# Fitting a minibinder to a helical surface of a deaminase

The surface covered by this binder consists mainly of two helices of 2-iminobutanoate/2-iminopropanoate deaminase from Burkholderiales. They present a hydrophobic patch, bordered by polar side chains and acidic loops. The binder is a helical miniprotein of 65 residues. All structures and binding outcomes here are computed, and experiments might show something different.

Target sequence: MASSPASPRVVVPTKALPAPRFRYSPVVVAHPFAFVSGLVGLDPATGALATGGAYGQTVQILANFTALLQEQGWSLSQLVVARLFCTSPDGAASMNQAWEELFKDEVPPARTSVIVAGLPLGAEVEIEFQLVLTQGA

Starting binder sequence: SREEEIQYALARVNFKAFLIMRKNGEATAEQVRKLIEEYLPEDERERARRAAEVYARRMGFRIVN

The predicted pose of the binder on its target:
Amino acid sequence: MASSPASPRVVVPTKALPAPRFRYSPVVVAHPFAFVSGLVGLDPATGALATGGAYGQTVQILANFTALLQEQGWSLSQLVVARLFCTSPDGAASMNQAWEELFKDEVPPARTSVIVAGLPLGAEVEIEFQLVLTQGA
Amino acid sequence: SREEEIQYALARVNFKAFLIMRKNGEATAEQVRKLIEEYLPEDERERARRAAEVYARRMGFRIVN
């Protein structure tokens, strides 16, 4: 009988996202699925939150995510679920504005959006992403 | 506040320039100028031009002529 376990997952190295400040992996693949940790609006070069409130922070999240897609050879069409967290209704509206700008010409994923009591590092918004990776587009 | 409104407008210009670059492979100075004129008052436009250049550089693209 064969009993050797295989690793069910791979941590993906990336330069598109800020280095994690806590003990977690920013991107994990368990083929054919990719899981991107909730992103807050940090400039990956400086580690500082973007200005411009919830809108500006969302812009930074979406730009970092898009850079990750380009780095890995993934596309927005592979994004199947996004989970959006905001600390206020006004912040949620601002976040949705940036979200709709990104997806103006793209089919959007399934989405959950909720208001929470707080987010790490004083962030106003956070977005978690899940993708399905396929062979041979 | 007025500063918060300006920061919001700067973020809009920067993101729309990024989306133009993503769609077309480049963002031109004329396109960015039109965005700045659309979203920023006259007295903030030089600030916006400088911010867009910094943002483009951080995001790995150039605003071209």
């Amino acid at each position: 009988m064969a009993s050797s376990p295989a690793s069910p997952r791979v941590v993906v190295p990336t330069k598109a996202l800020p280095a994690p400040r806590f003990r977690y992996s920013p991107v994990v693949v368990a083929h054919p699925f990719a899981f991107v940790s909730g992103l807050v609006g940090l400039d990956p070069a400086t580690g500082a939150l973007a200005t411009g409130g919830a809108y500006g922070q969302t812009v930074q999240i979406l730009a970092n995510f898009t850079a990750l897609l380009q780095e890995q050879g993934w596309s927005l069409s592979q994004l199947v679920v996004a989970r959006l967290f905001c600390t206020s209704p006004d912040g949620a509206a601002s976040m949705n504005q940036a979200w709709e700008e990104l997806f103006k010409d793209e089919v959007p994923p399934a989405r959950t959006s909720v208001i929470v009591a707080g987010l790490p590092l004083g962030a106003e918004v956070e977005i978690e992403f899940q993708l399905v990776l396929t062979q041979g587009a | 506040s007025r500063e918060e409104e300006i920061q919001y407008a700067l973020a809009r210009v920067n993101f729309k320039a990024f989306l133009i670059m993503r769609k077309n492979g480049e963002a031109t100075a004329e396109q960015v100028r039109k965005l700045i004129e659309e979203y920023l008052p006259e007295d903030e436009r030089e600030r916006a031009r400088r911010a867009a250049e910094v943002y483009a550089r951080r995001m790995g693209f150039r605003i071209v002529n």

The binder's helix 1 supplies most of the starting interface, with help from helix 3. Mutations always belong to the binder. Each variant is built on and compared with the reference, the best design so far, which is initially the starting sequence.

## 1. R12V/F15I/K23E

Binder R12 rests on target Y55, F15 sits among target V59, L62, A98 and E101, and binder K23 pairs with target D105. The R12V/F15I/K23E variant, set against the reference, is predicted to be a far weaker binder. It has no reliable pose. Plausibly, the smaller side chains leave gaps while the new glutamate repels the target's aspartate.

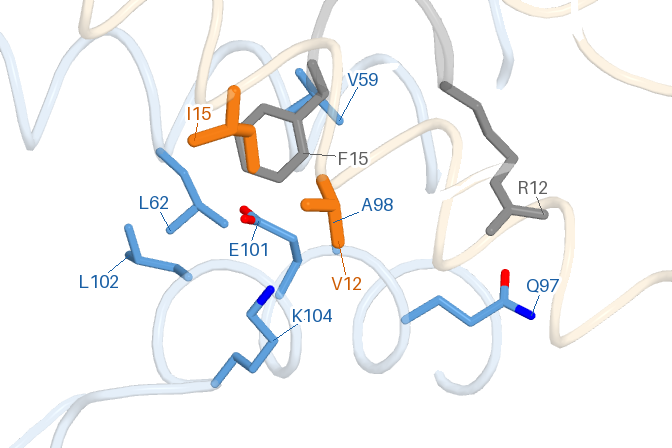
F15I and R12V near target V59, L62, A98 and E101, with old side chains gray, new ones orange and target residues blue. These views use one predicted model apiece and draw its polar contacts as dashes; the text follows the consensus of the predictions, so the two can differ.

## 2. Q7S/R12F

Q7S/R12F shortens a glutamine that hydrogen-bonds to target T51 and replaces the arginine lying against target Y55. The predicted outcome for binding is a steep decline. The binder cannot be placed with confidence, so there is no evidence that the new ring stacks on the tyrosine.

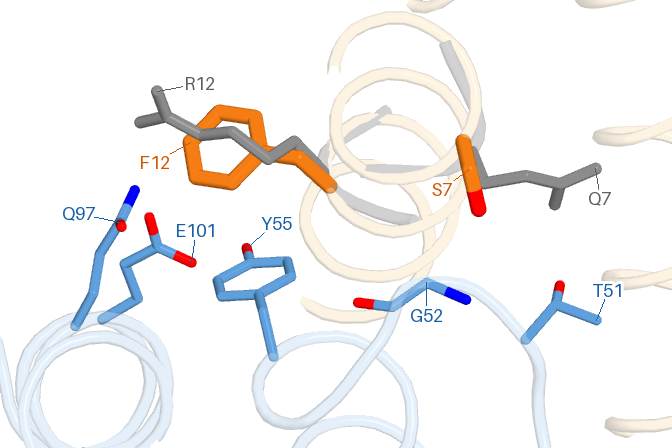
R12F and Q7S, overlaid on the reference pose, near target T51, Y55 and E101.

## 3. F18W/M59L

Binder F18 touches target A63 and T66, and binder M59 shares the alanine. With F18W/M59L, the modelled complex seems about as tightly bound, and the reference stays. The tryptophan keeps the threonine contact, while the leucine only grazes the alanine. This region appears to tolerate some variation in hydrophobic shape.

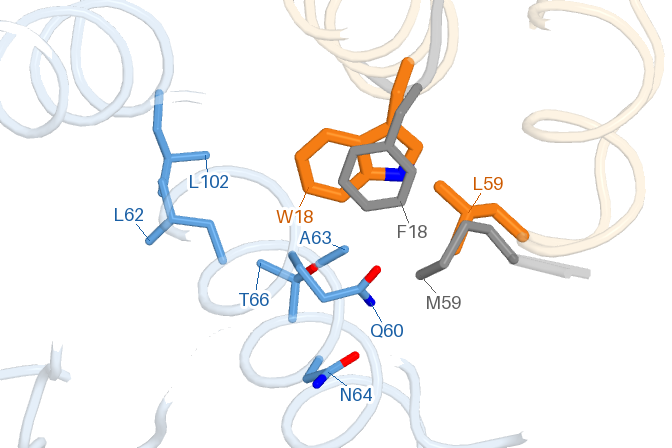
F18W and M59L beside target A63 and T66.

## 4. F15I/K16A/F18Y

Binder F15 and F18 cover the hydrophobic patch, and K16 forms a salt bridge with target E101. The F15I/K16A/F18Y variant is predicted to bind much more weakly than the reference. No dependable pose emerges. Isoleucine, shorter and branched near the backbone, may fail to fill the space that a flat ring occupies.

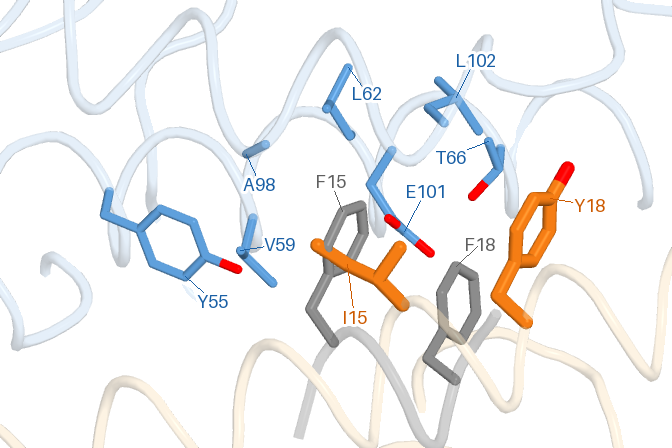
F15I and F18Y among target V59, L62, T66 and A98.

## 5. Y8F/R12F

Y8F/R12F alters two side chains that lean on target Y55, removing the hydroxyl that bonds to target Q97. The computed outcome is a large decline in binding. The pose is uncertain, but this edge of the site may need polar groups as well as packing.

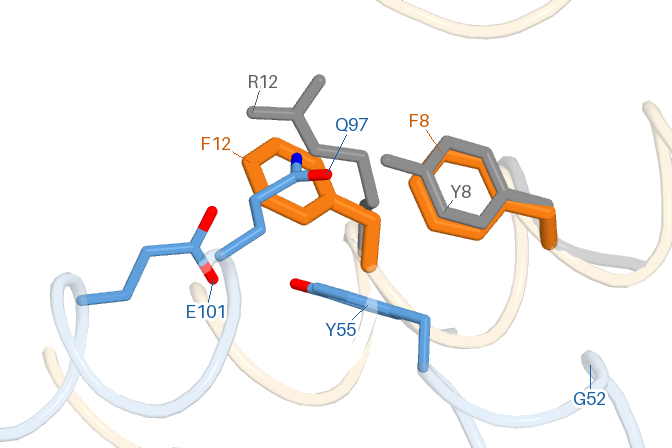
Y8F and R12F, overlaid on the reference pose, near target Y55 and Q97.

## 6. Y8S/K16Y

Binder Y8 contacts target Y55 and Q97, while binder K16 pairs with target E101. With Y8S/K16Y, the modelled complex seems more loosely bound. Its geometry is unresolved, though serine is probably too short to reproduce the tyrosine's contacts.

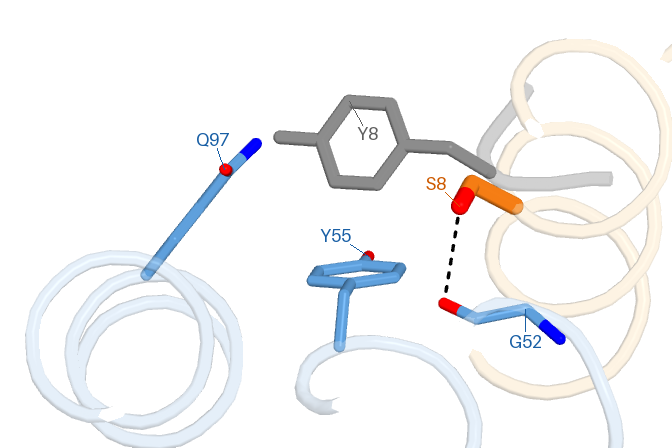
Y8S beside target G52, Y55 and Q97.

## 7. R12L/K16E/F18I

Binder R12 meets target Y55, binder K16 meets target E101, and binder F18 covers target A63 and T66. Against the reference, R12L/K16E/F18I is a far weaker binder in the prediction. No convincing placement is found. Removing positive charges and adding a negative one probably suits this acidic surface poorly.

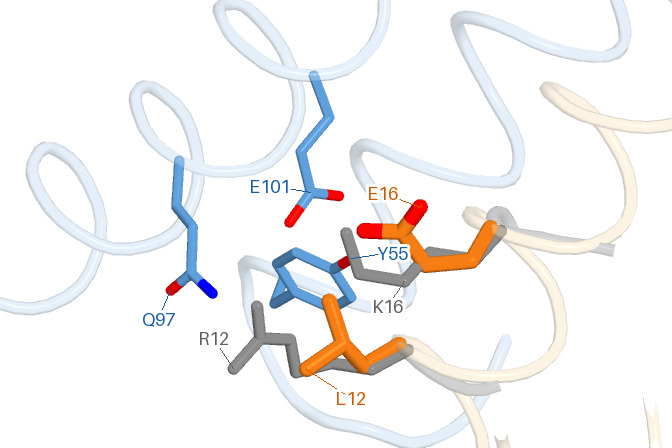
R12L and K16E, overlaid on the reference pose, near target Y55 and E101.

## 8. F15I/K16P

F15I/K16P replaces the ring at the centre of the patch and the lysine paired with target E101. The expected outcome for binding is a sharp decline. The model settles on no clear pose. Proline lacks the backbone hydrogen that a helix needs, so it may add distortion to the loss of aromatic packing.

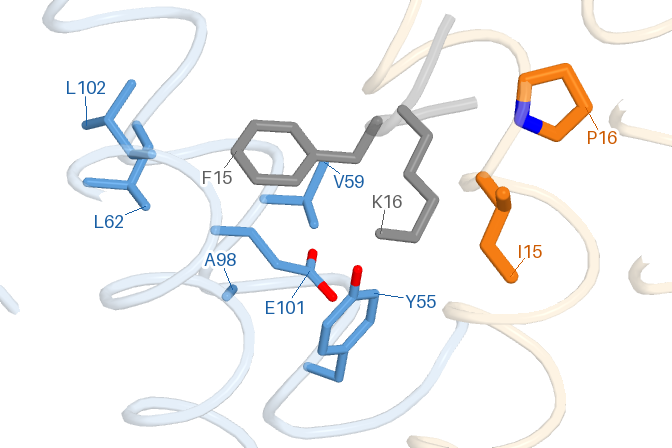
F15I and K16P, overlaid on the reference pose, near target V59, A98 and E101.

## 9. Q7E/M59Q

Binder Q7 hydrogen-bonds to target T51, and binder M59 lies against target A63. With Q7E/M59Q, the modelled complex seems more tightly bound, and this variant becomes the reference.

Both new side chains keep their packing partners, although the hydrogen bond disappears. Elsewhere, binder R58 now reaches target D43. A small adjustment of helix 3 may underlie the gain, but neither mutation can be credited alone.

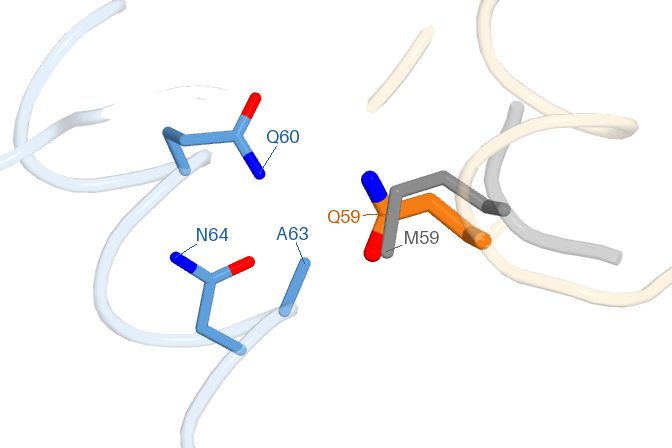
M59Q beside target Q60, A63 and N64.

## 10. R22V/Q59Y

In the new reference, binder R22 brushes target T66, L76, L102 and E106, and binder Q59 rests on target A63. The R22V/Q59Y variant is predicted to be a much weaker binder. Without a trustworthy pose, lost charge near the acidic loop and crowding by the tyrosine both remain possible causes.

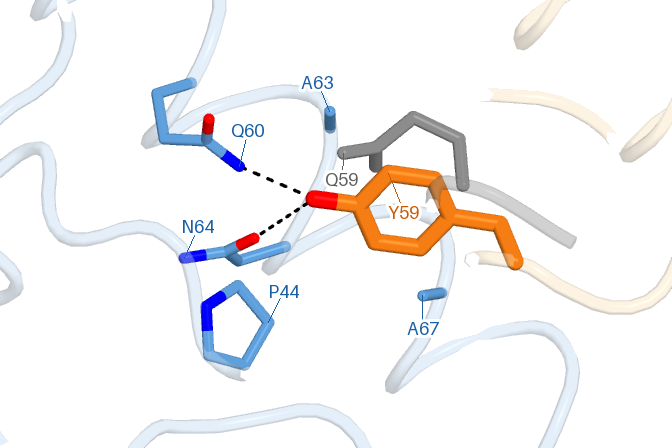
Q59Y near target P44, Q60, A63 and N64.

## 11. Y8R/K16L/R45F

Y8R/K16L/R45F replaces the tyrosine touching target Y55 and Q97, the lysine paired with target E101, and an arginine with no lasting target contact. The predicted outcome for binding is essentially no change, so the reference stands.

Binder R8 lies along target Y55 and hydrogen-bonds to target S94 and Q97, while binder L16 packs against the glutamate. These gains may be offset by losing the salt bridge and the contacts with target T51 and D43.

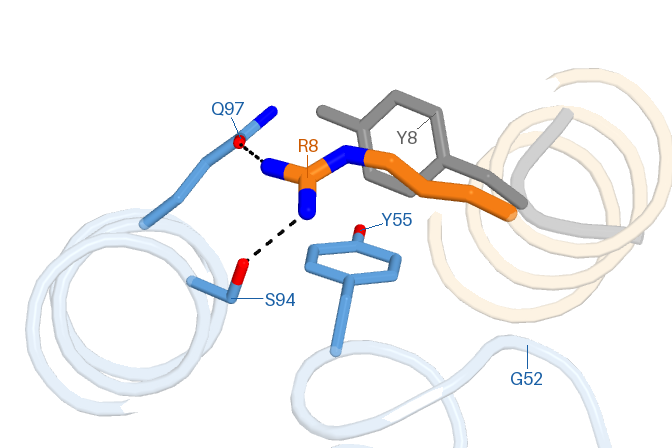
Y8R beside target Y55, S94 and Q97.

## 12. Y8R/A11N

Binder Y8 and A11 both sit against target Y55, and the former also bonds to target Q97. With Y8R/A11N, the modelled complex seems far more loosely bound.

Binder N11 bonds to the backbone of target T51 and touches target Y55 and G56. However, binder R8 makes no hydrogen bonds to the target, and binder E7, F15 and R58 lose target T51, A98 and D43, respectively. Since variant 11 tolerates the arginine, the likelier cause is asparagine wedging the helix away where alanine fits closely.

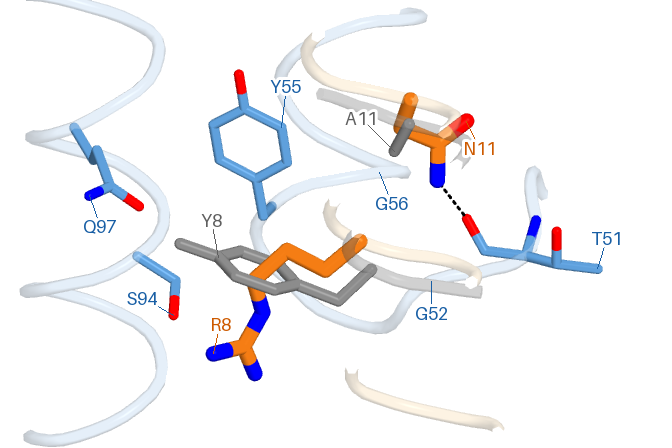
A11N and Y8R near target T51, Y55, G56 and Q97.

## 13. Y8R/E26K/Y55F

Binder Y8 contacts target Y55 and Q97, and binder E26 lies in a loop without a steady target partner. The binder's own Y55, in helix 3, touches target V59. The Y8R/E26K/Y55F variant is predicted to be a stronger binder and becomes the reference.

Binder R8 keeps the packing and bonds to both target S94 and Q97. Binder F55 retains target V59, and binder R22 gains target T66. Arginine's long stem and hydrogen-bonding tip plausibly suit position 8, though the loop's added positive charge or the less polar ring may also contribute.

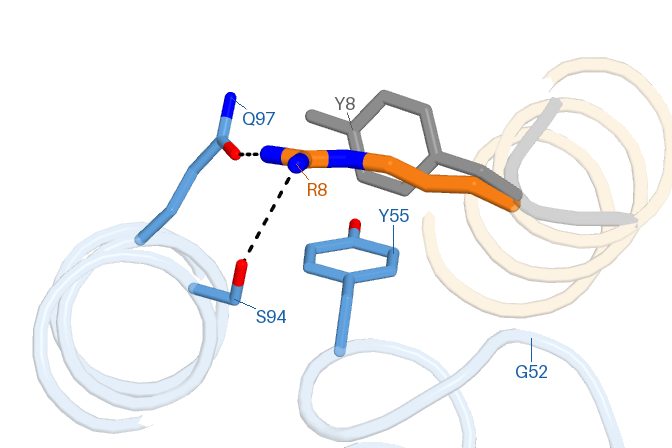
Y8R with target G52, Y55, S94 and Q97.

## 14. R12K/L19R

R12K/L19R changes an arginine that now both touches target Y55 and pairs with target E101, along with a leucine resting on target E101 and L102. The computed outcome for binding is a decline.

Binder K12 keeps the packing but loses the salt bridge. Binder R19 bonds to the backbone of target E101 and pairs with target D105, yet leaves target L102. The new polar contacts apparently do not repay these losses.

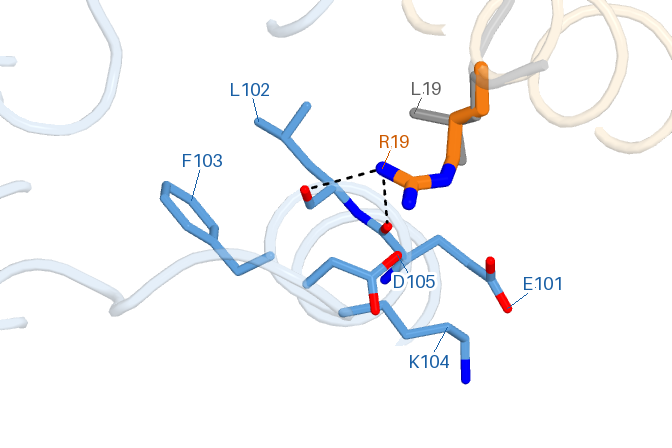
L19R near target E101, L102 and D105.

## 15. E7F/L19F/R22K

Binder E7 touches target T51, binder L19 covers target E101 and L102, and binder R22 meets target T66. With E7F/L19F/R22K, the predicted complex seems much more loosely bound. No reliable contacts are available to explain this, although the new rings may be too bulky.

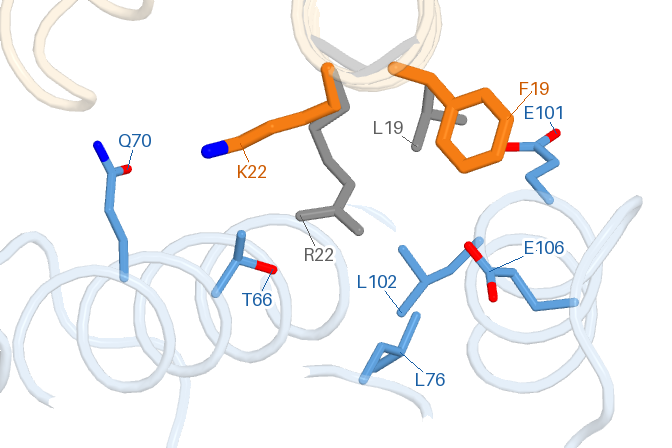
R22K and L19F, overlaid on the reference pose, near target T66, L102 and E106.

## 16. R8S/F15L/F18W

Binder R8 engages target Y55, S94 and Q97, while binder F15 and F18 cover the hydrophobic patch. The R8S/F15L/F18W variant, set against the reference, is a weaker binder in the model.

The serine touches only target G52, the leucine misses target L62 and L102, and the tryptophan trades target A63 for L102. New contacts elsewhere, including a hydrogen bond from binder Q59 to target T66, seem insufficient to compensate.

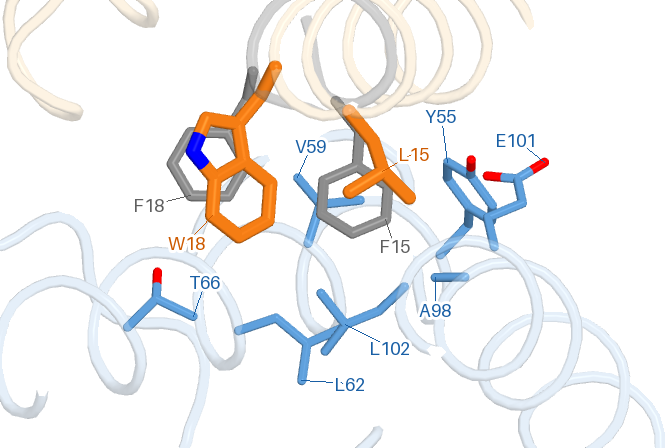
F15L and F18W among target V59, L62, T66 and L102.

## 17. R8T/F15Y/L19R

R8T/F15Y/L19R replaces the arginine bonded to target S94 and Q97 and two hydrophobic residues touching target E101 and L102. The predicted outcome for binding is a large decline.

Binder T8 exchanges those bonds for one to the backbone of target G52. Binder Y15 and R19 keep the packing and add their own bonds to the target backbone. Burying polar groups means stripping away their water, which may cost more than these bonds return.

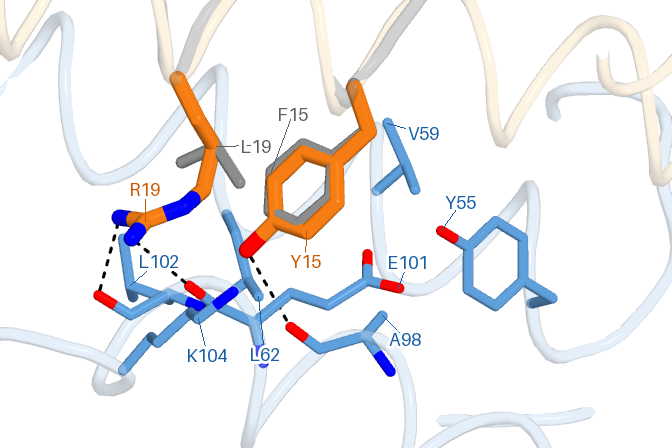
F15Y and L19R near target A98, E101 and L102.

## 18. K16L/M21E

Binder K16 now only skims target E101, and binder M21 has no persistent target contact. With K16L/M21E, the modelled complex seems more tightly bound, and both mutations enter the reference. Contacts at these positions stay the same and do not explain the gain. An effect on helix stability is one possibility.

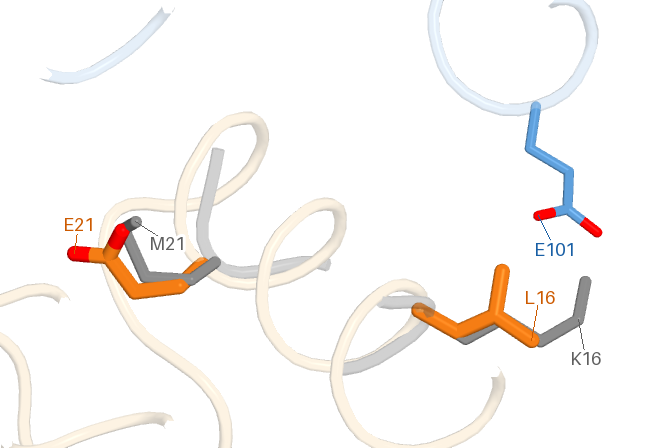
K16L and M21E with target E101.

## 19. R12Y/R58W

Binder R12 lies on target Y55 and pairs with target E101, while binder R58 forms a salt bridge with target D43. The R12Y/R58W variant is predicted to bind far more weakly than the reference. Its placement is uncertain, but neither aromatic residue can maintain a salt bridge, which is a likely reason.

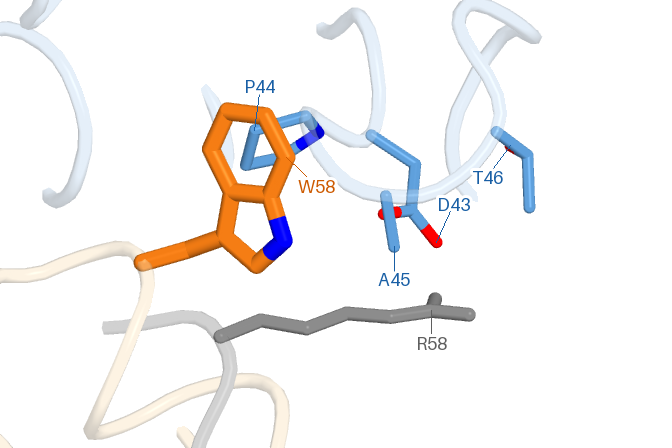
R58W beside target D43, P44, A45 and T46.

## What the target wants from a binder

The best design is variant 18, which carries Q7E/Y8R/K16L/M21E/E26K/Y55F/M59Q. It has a confidently modelled interface and is predicted to bind far better than the starting design.

Final binder sequence: SREEEIERALARVNFLAFLIERKNGKATAEQVRKLIEEYLPEDERERARRAAEVFARRQGFRIVN

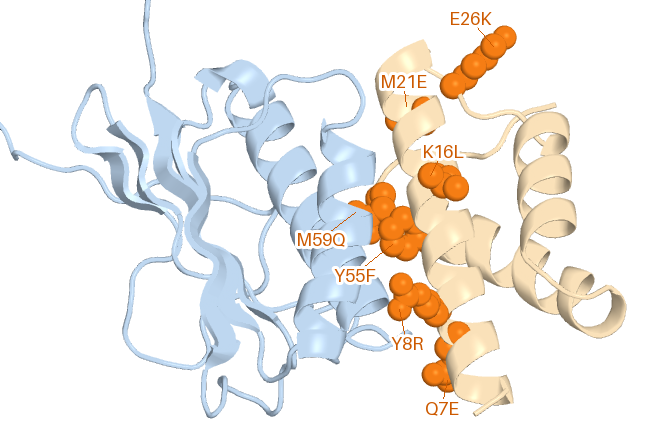
The final complex, with the target pale blue, the binder pale orange and side chains that differ from the start as orange spheres.

The predictions favor a hydrophobic centre on helix 1. Binder F15 sits among target V59, L62, A98, E101 and L102, flanked by binder F18 and L19, while the small A11 allows a close approach to target Y55. From helix 3, binder F55 adds packing against target V59.

Around this centre, they favor long, positively charged side chains. Binder R8 hydrogen-bonds to target S94 and Q97, and binder R12, R22, K23 and R58 pair with target E101, E106, D105 and D43, respectively. Binder position 16 can do without its charge.

Because the mutations come in groups, lessons about single positions are inferences. Within that limit, the predictions argue against replacing binder R12, even with lysine, exchanging F15 for an aliphatic or more polar residue, enlarging A11, or giving up the leucine at position 19 for extra polar contacts.